The target is a ferrous iron transporter FeoA-like domain-containing protein from Planctomycetota: MNGTGDGTRIPLTQLLRGQRAVIDAESLTTLSEADRGLLRAMGVHESCELKVCKAGAPCIIEVERTRVGLCGSVASKVLVKPCDGCPAA

The starting design is a 73-residue minibinder: PLLIEISGLKVVPVELENGQKVYIIVKKSKDAEKEFKEIAKEFIKIFKEEGDEKAAKEAKKKIKKGLKALLKQ

Modelled complex:
């Protein structure tokens, strides 16, 4: 059963606590090149999986051993692909 | 402890002794201090909820230093 999940991206602020999502090449296109470079330096890059530690605005995500807290105006510009098969919590 | 300013953003990096990295990202605005404090409180809450009191104390101290750096701009 082939879903259409690879075309669905939502703002980071819409994820729920404990939810996981994937960042890909299109996830960061709404950010400037400087902002994209900054996120990459922090380990937030294409193909990484994130977990929401604090939902909404502000938003806190975790990528590997890095946790990033984002004010709402920044978090809403990061579009991510939810892991629809990811278990809750 | 480097403050990074790019495209109207301020980024405060914090590295804990256990190797965890924390970044607090706020918009460069008059509300930056308020937004930073809100995010900082959420981080401390998370560490306490995880039962990592040492990380919570260390983060609180280091984030305070980051706030001072952010405000000296």

The site centres on a target strand running from Thr66 to Leu70. The binder's second strand pairs with it through backbone hydrogen bonds from Lys21, Tyr23 and Val25's starting counterpart, Ile25. On one side, the binder's first helix covers the target's Pro58 and Ile60. On the other, its opening loop and first strand meet a target helix bearing Asp35 and Leu38. All structures and binding changes here are computed, not measured.

Q: Binder Lys27, on the second strand, grazes the target's Cys71 and Ser73. What's the verdict on K27S?

A: Neutral. Predicted binding is unchanged. Serine grazes the same residues, suggesting that the long, charged side chain adds little. The starting design remains the running best.

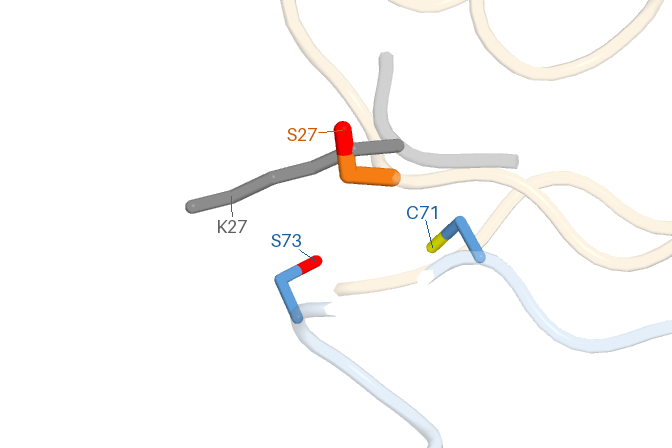
K27S near target Cys71 and Ser73, with the old side chain gray, the new one orange and target residues blue. Only one of the repeated predictions is pictured each time, with dashes for its possible hydrogen bonds; some don't hold up in repeat predictions, and the text doesn't count them.

Q: Binder Phe43, in the first helix, rests against the target's Ile60, Arg67, Val68 and Gly69. What verdict would you give F43M?

A: Neutral; modelled binding is flat, so phenylalanine stays. Methionine reaches only Ile60 and Arg67, yet that smaller nonpolar footprint seems sufficient.

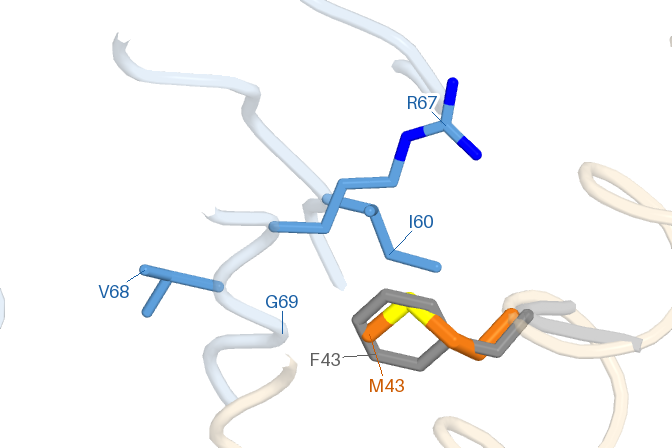
F43M with target Ile60, Arg67, Val68 and Gly69.

Q: Binder Ile24, within the pairing strand, only brushes target Gly69. Is this binder improved by I24R?

A: It appears not; predicted binding worsens greatly, and the substitution is dropped. The variant cannot be placed reliably on the target. Isoleucine may support the binder's own core, where a charge could unsettle the strand.

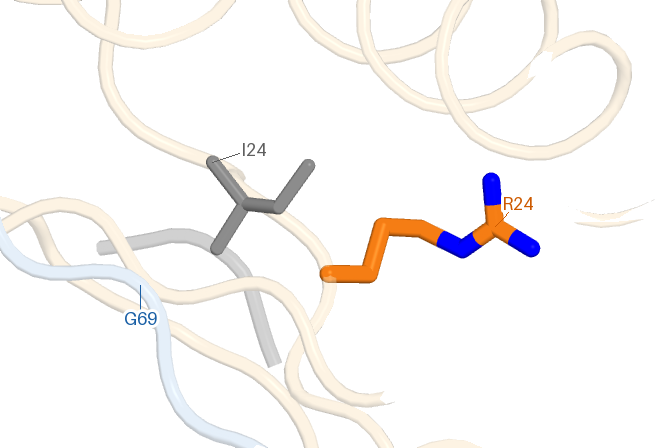
I24R laid onto the earlier design's pose, near target Gly69.

Q: Binder Phe47 skims target Arg67, while Glu53, in the second helix, has no lasting target contact. What's the verdict on F47Y+E53L?

A: Neutral, with no predicted change, so neither is kept. Binder Tyr47 and Gln20 now lean on Arg67, apparently to little benefit, and Leu53 stays clear of the target.

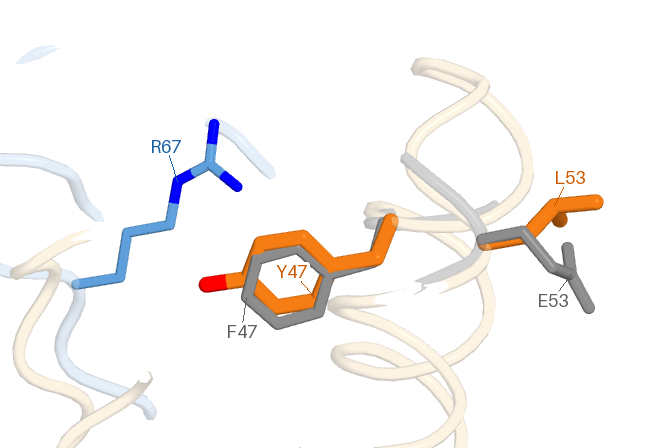
F47Y+E53L with target Arg67.

Q: Binder Ile25 touches the target's Met42, Val68 and Leu70, and its backbone bonds to Gly69 and Cys71. What verdict would you give I25V?

A: Favourable; predicted binding goes up, making this the running best. Valine gives up Val68 but keeps the other contacts. It is still branched and well suited to a strand, and being smaller may let the paired strands settle more comfortably.

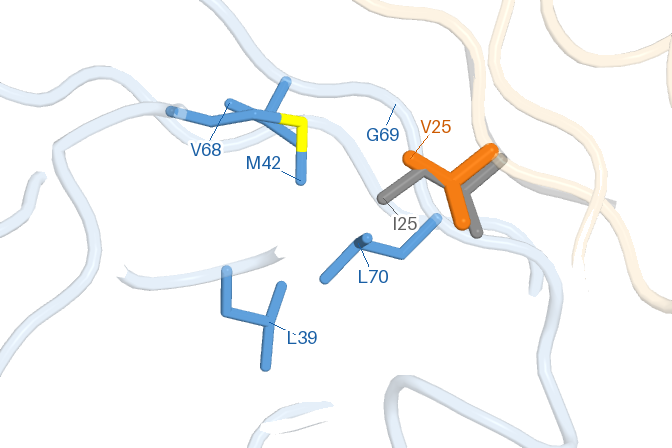
I25V with target Met42, Val68, Gly69 and Leu70.

Q: Binder Leu9 lies against the target's Asp35 and Leu38, and binder Glu35 against Cys71. Is this binder improved by L9P+E35K?

A: It appears not; modelled binding weakens, and both are discarded. Pro9 keeps its neighbours, while Lys35 loses Cys71. Proline lacks a backbone hydrogen-bond donor and could strain the first strand, but this step cannot separate that from the charge reversal.

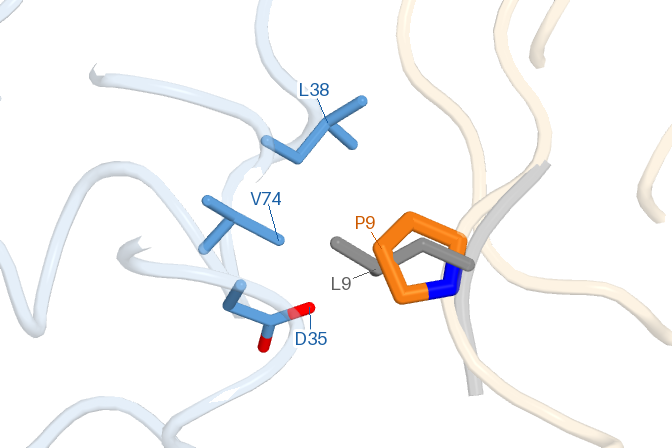
L9P with target Asp35, Leu38 and Val74.

Q: Binder Ile6, in the opening loop, touches target Leu38, and binder Glu42 touches target Lys54. What's the verdict on I6S+E42D?

A: Favourable: predicted binding improves, and both join the running best. Ser6 keeps Leu38, reaches Ala34 and hydrogen-bonds to Asp35. Binder Ser7 now bonds to Ser32, the Gly8 backbone bonds to Asp35, and Val11 meets Met42, though Leu9 leaves Leu38. Meanwhile, Asp42 forms a salt bridge with Lys54. A better-anchored loop and the new charge pair are both plausible causes, and neither substitution is tested alone.

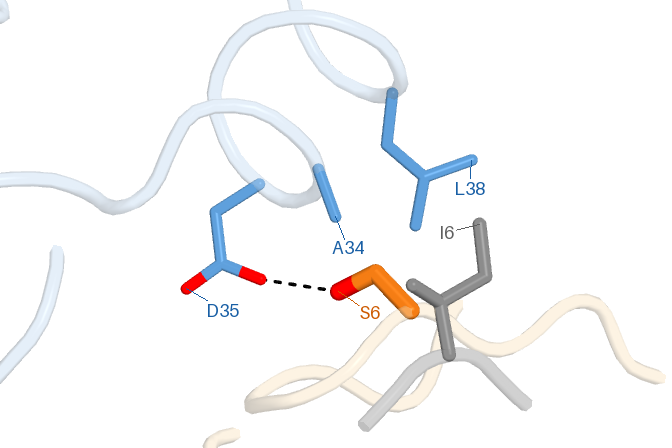
I6S with target Ala34, Asp35 and Leu38.

Q: Binder Lys27 now sits near the like charge of target Lys77, and binder Ile39 covers Pro58, Gly69, Leu70 and Cys71. What verdict would you give K27D+I39W?

A: Unfavourable; predicted binding falls sharply, so the running best stands. Asp27 hydrogen-bonds to Ser73, and Trp39 trades Cys71 for Cys59 and Ile60. Binder Leu9 picks up Leu38 and Val74, but the loop loses Ser6's contact with Leu38 and the bonds from Ser7 to Ser32 and Gly8 to Asp35. The bulky ring may shift the whole binder, although Asp27 could share the blame.

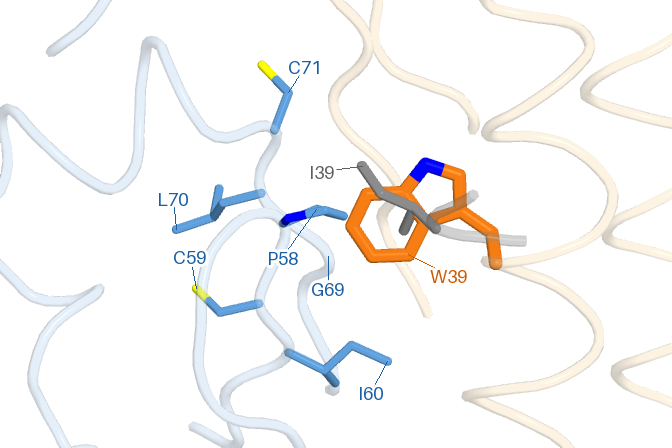
I39W with target Pro58, Ile60, Gly69, Leu70 and Cys71.

Q: Binder Ile46 sits against the target's Cys53 and Ile60. Is this binder improved by I46L?

A: It appears not; the prediction holds level, and isoleucine stays. Leucine keeps both contacts and adds Arg67, while binder Ser7 loses its bond to Ser32. Either nonpolar shape seems to fit.

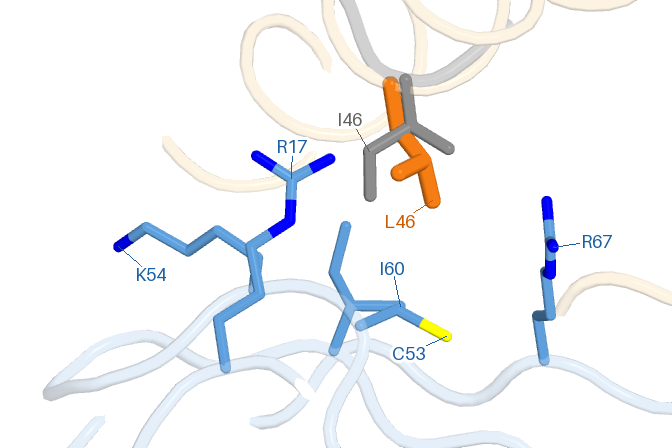
I46L with target Cys53, Ile60 and Arg67.

Q: Binder Phe47 still only skims target Arg67. What's the verdict on F47Y by itself?

A: Neutral. Expected binding is unchanged, and the substitution is set aside. Binder Tyr47 and Gln20 again meet Arg67, so extra contact with this arginine seems to earn little.

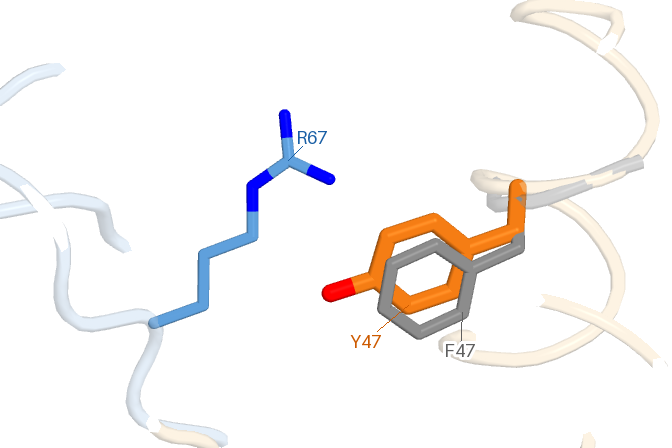
F47Y with target Arg67.

Q: Binder Val12, in the first strand, has no regular contact with the target. What verdict would you give V12I?

A: Favourable; modelled binding goes up, giving a new running best. Isoleucine also stays off the target, but binder Leu9 gains Val74 and binder Val26 gains Cys71. The effect is probably indirect, with the larger side chain perhaps adjusting how the binder's strands sit.

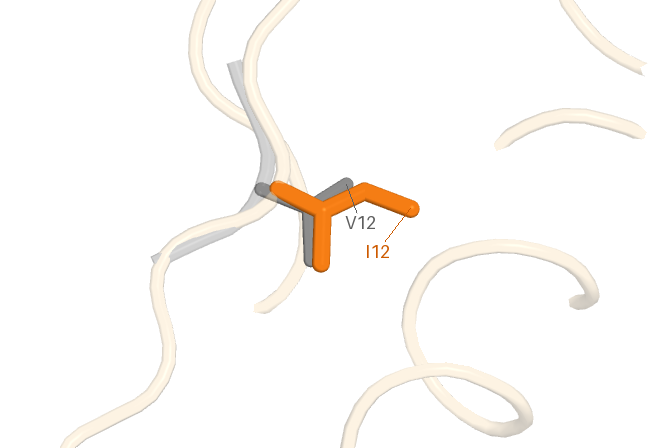
V12I, with no target residue close enough to be drawn.

Q: Binder Ser7 hydrogen-bonds to the target's Ser32 and Asp35. Is this binder improved by S7E?

A: It appears not; predicted binding stays put, and so does serine. Glutamate still bonds to Ser32 and holds Asp35 through its backbone, which may explain why an acid is tolerated beside an acid.

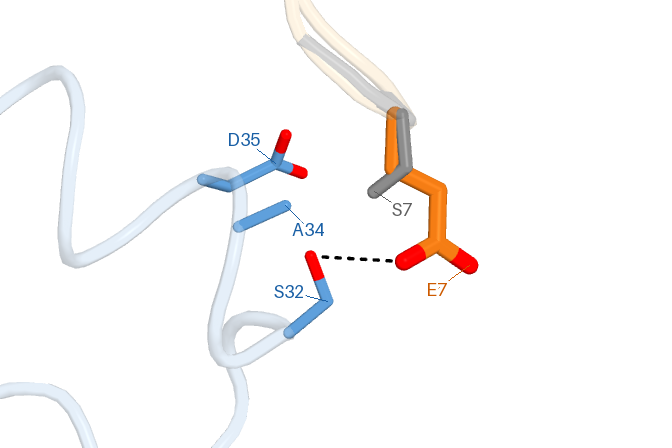
S7E with target Ser32, Ala34 and Asp35.

Q: Binder Ile39 spans the target's Pro58, Gly69, Leu70 and Cys71. What's the verdict on I39T?

A: Unfavourable, with weaker predicted binding, so isoleucine is retained. Threonine keeps Pro58 and Gly69 but loses Leu70 and Cys71. Smaller and more polar, it probably leaves this nonpolar patch underfilled.

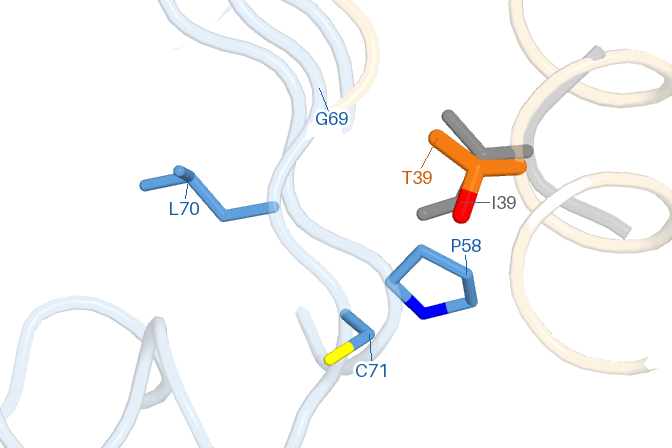
I39T with target Pro58, Gly69, Leu70 and Cys71.

Q: Binder Phe43 covers target Ile60 and the stretch from Arg67 to Gly69. What verdict would you give F43L?

A: Neutral; computed binding is flat, and the running best is unchanged. Leucine touches only Ile60. As with methionine, the aromatic ring looks dispensable when a nonpolar side chain still reaches that residue.

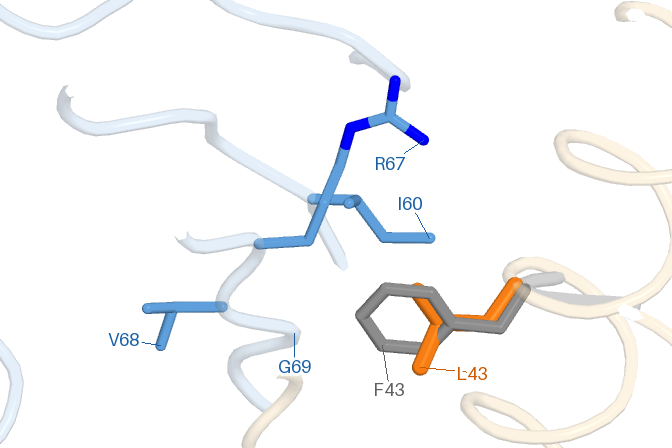
F43L with target Ile60, Arg67, Val68 and Gly69.

Q: Binder Lys54, in the second helix, makes no persistent target contact. Is this binder improved by K54R?

A: It appears not; nothing changes in the prediction, and lysine stays. Arginine keeps the charge and likewise lies away from the interface.

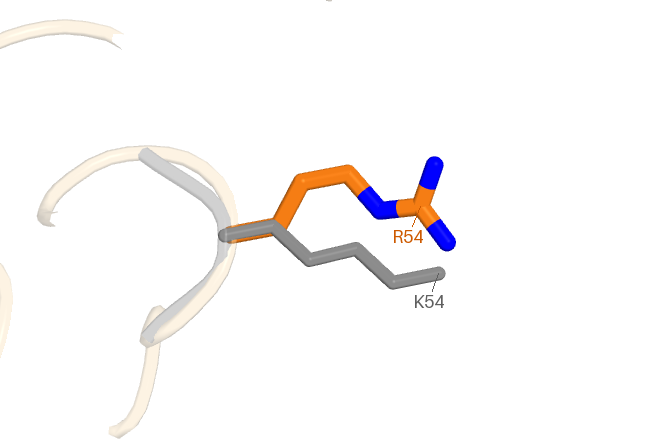
K54R, with no target residue near enough to be drawn.

Q: Binder Glu35, in the first helix, rests on target Cys71. What's the verdict on E35H?

A: Neutral. Predicted binding is unchanged, so the substitution is left behind. Histidine keeps the contact, which suggests that it needs no negative charge.

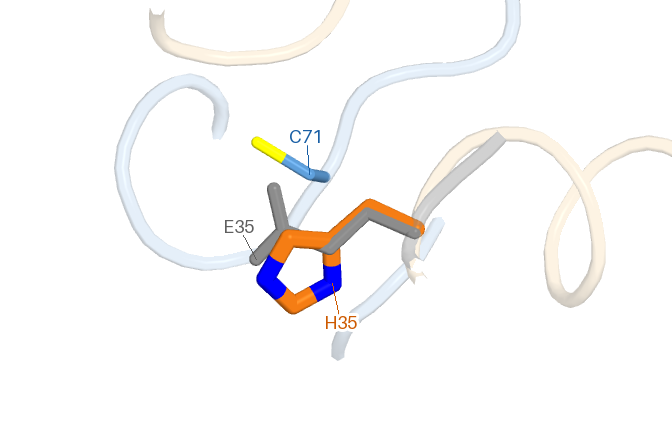
E35H with target Cys71.

Q: Binder Ile4, in the opening loop, touches target Leu38. What verdict would you give I4L?

A: Neutral; modelled binding is flat, and isoleucine remains. Leucine offers Leu38 a similar nonpolar surface, so the branching seems unimportant.

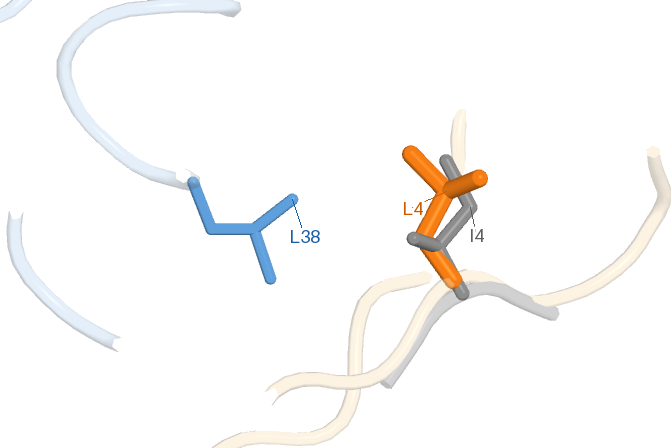
I4L with target Leu38.

Q: Binder Glu35 still lies against target Cys71. Is this binder improved by E35N?

A: It appears not; expected binding is about the same, and glutamate stays. The shorter, uncharged asparagine also reaches Cys71, consistent with a position that accepts varied polar shapes.

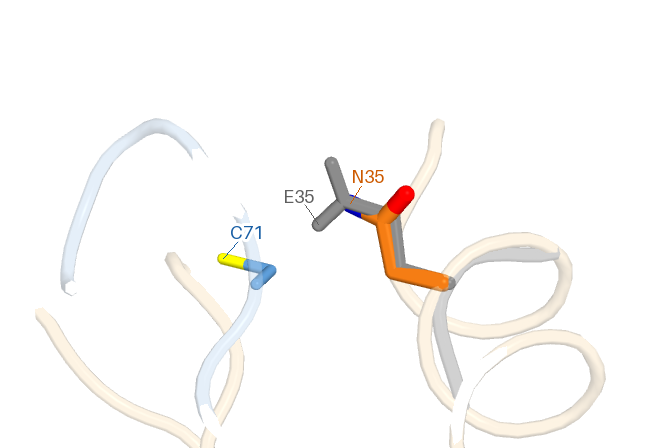
E35N with target Cys71.

The best design overall carries I6S+V12I+I25V+E42D. It is predicted to bind far better than the start, with a confidently modelled interface: PLLIESSGLKVIPVELENGQKVYIVVKKSKDAEKEFKEIAKDFIKIFKEEGDEKAAKEAKKKIKKGLKALLKQ

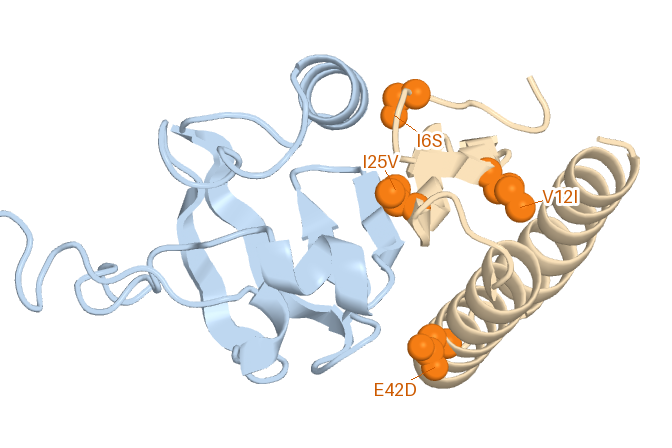
The whole final complex, with the target pale blue, the binder pale orange and side chains that differ from the start as orange spheres.

So what does this target want? The predictions favour a binder strand that pairs with the target's Arg65 to Cys71 through the backbones of residues 21, 23 and 25. Tyr23 and Val25 cover target Met42 and its nonpolar neighbours, with valine preferred over isoleucine at 25. Isoleucine is favoured at binder positions 12 and 24, probably as internal support.

On the binder's helix, the predictions favour isoleucine at 39 to fill the patch between target Pro58 and Cys71. Positions 43 and 46 accept the nonpolar alternatives tried against Ile60, and 35 accepts glutamate, histidine or asparagine. Ser6, in a loop that hydrogen-bonds to target Ser32 and Asp35, is favoured together with Asp42 opposite target Lys54. Binder Glu49 and Glu50 form salt bridges with target Arg17 and Arg67, though their worth is untested.

The predictions argue against arginine at binder position 24, threonine at 39, and the pairs L9P+E35K and K27D+I39W.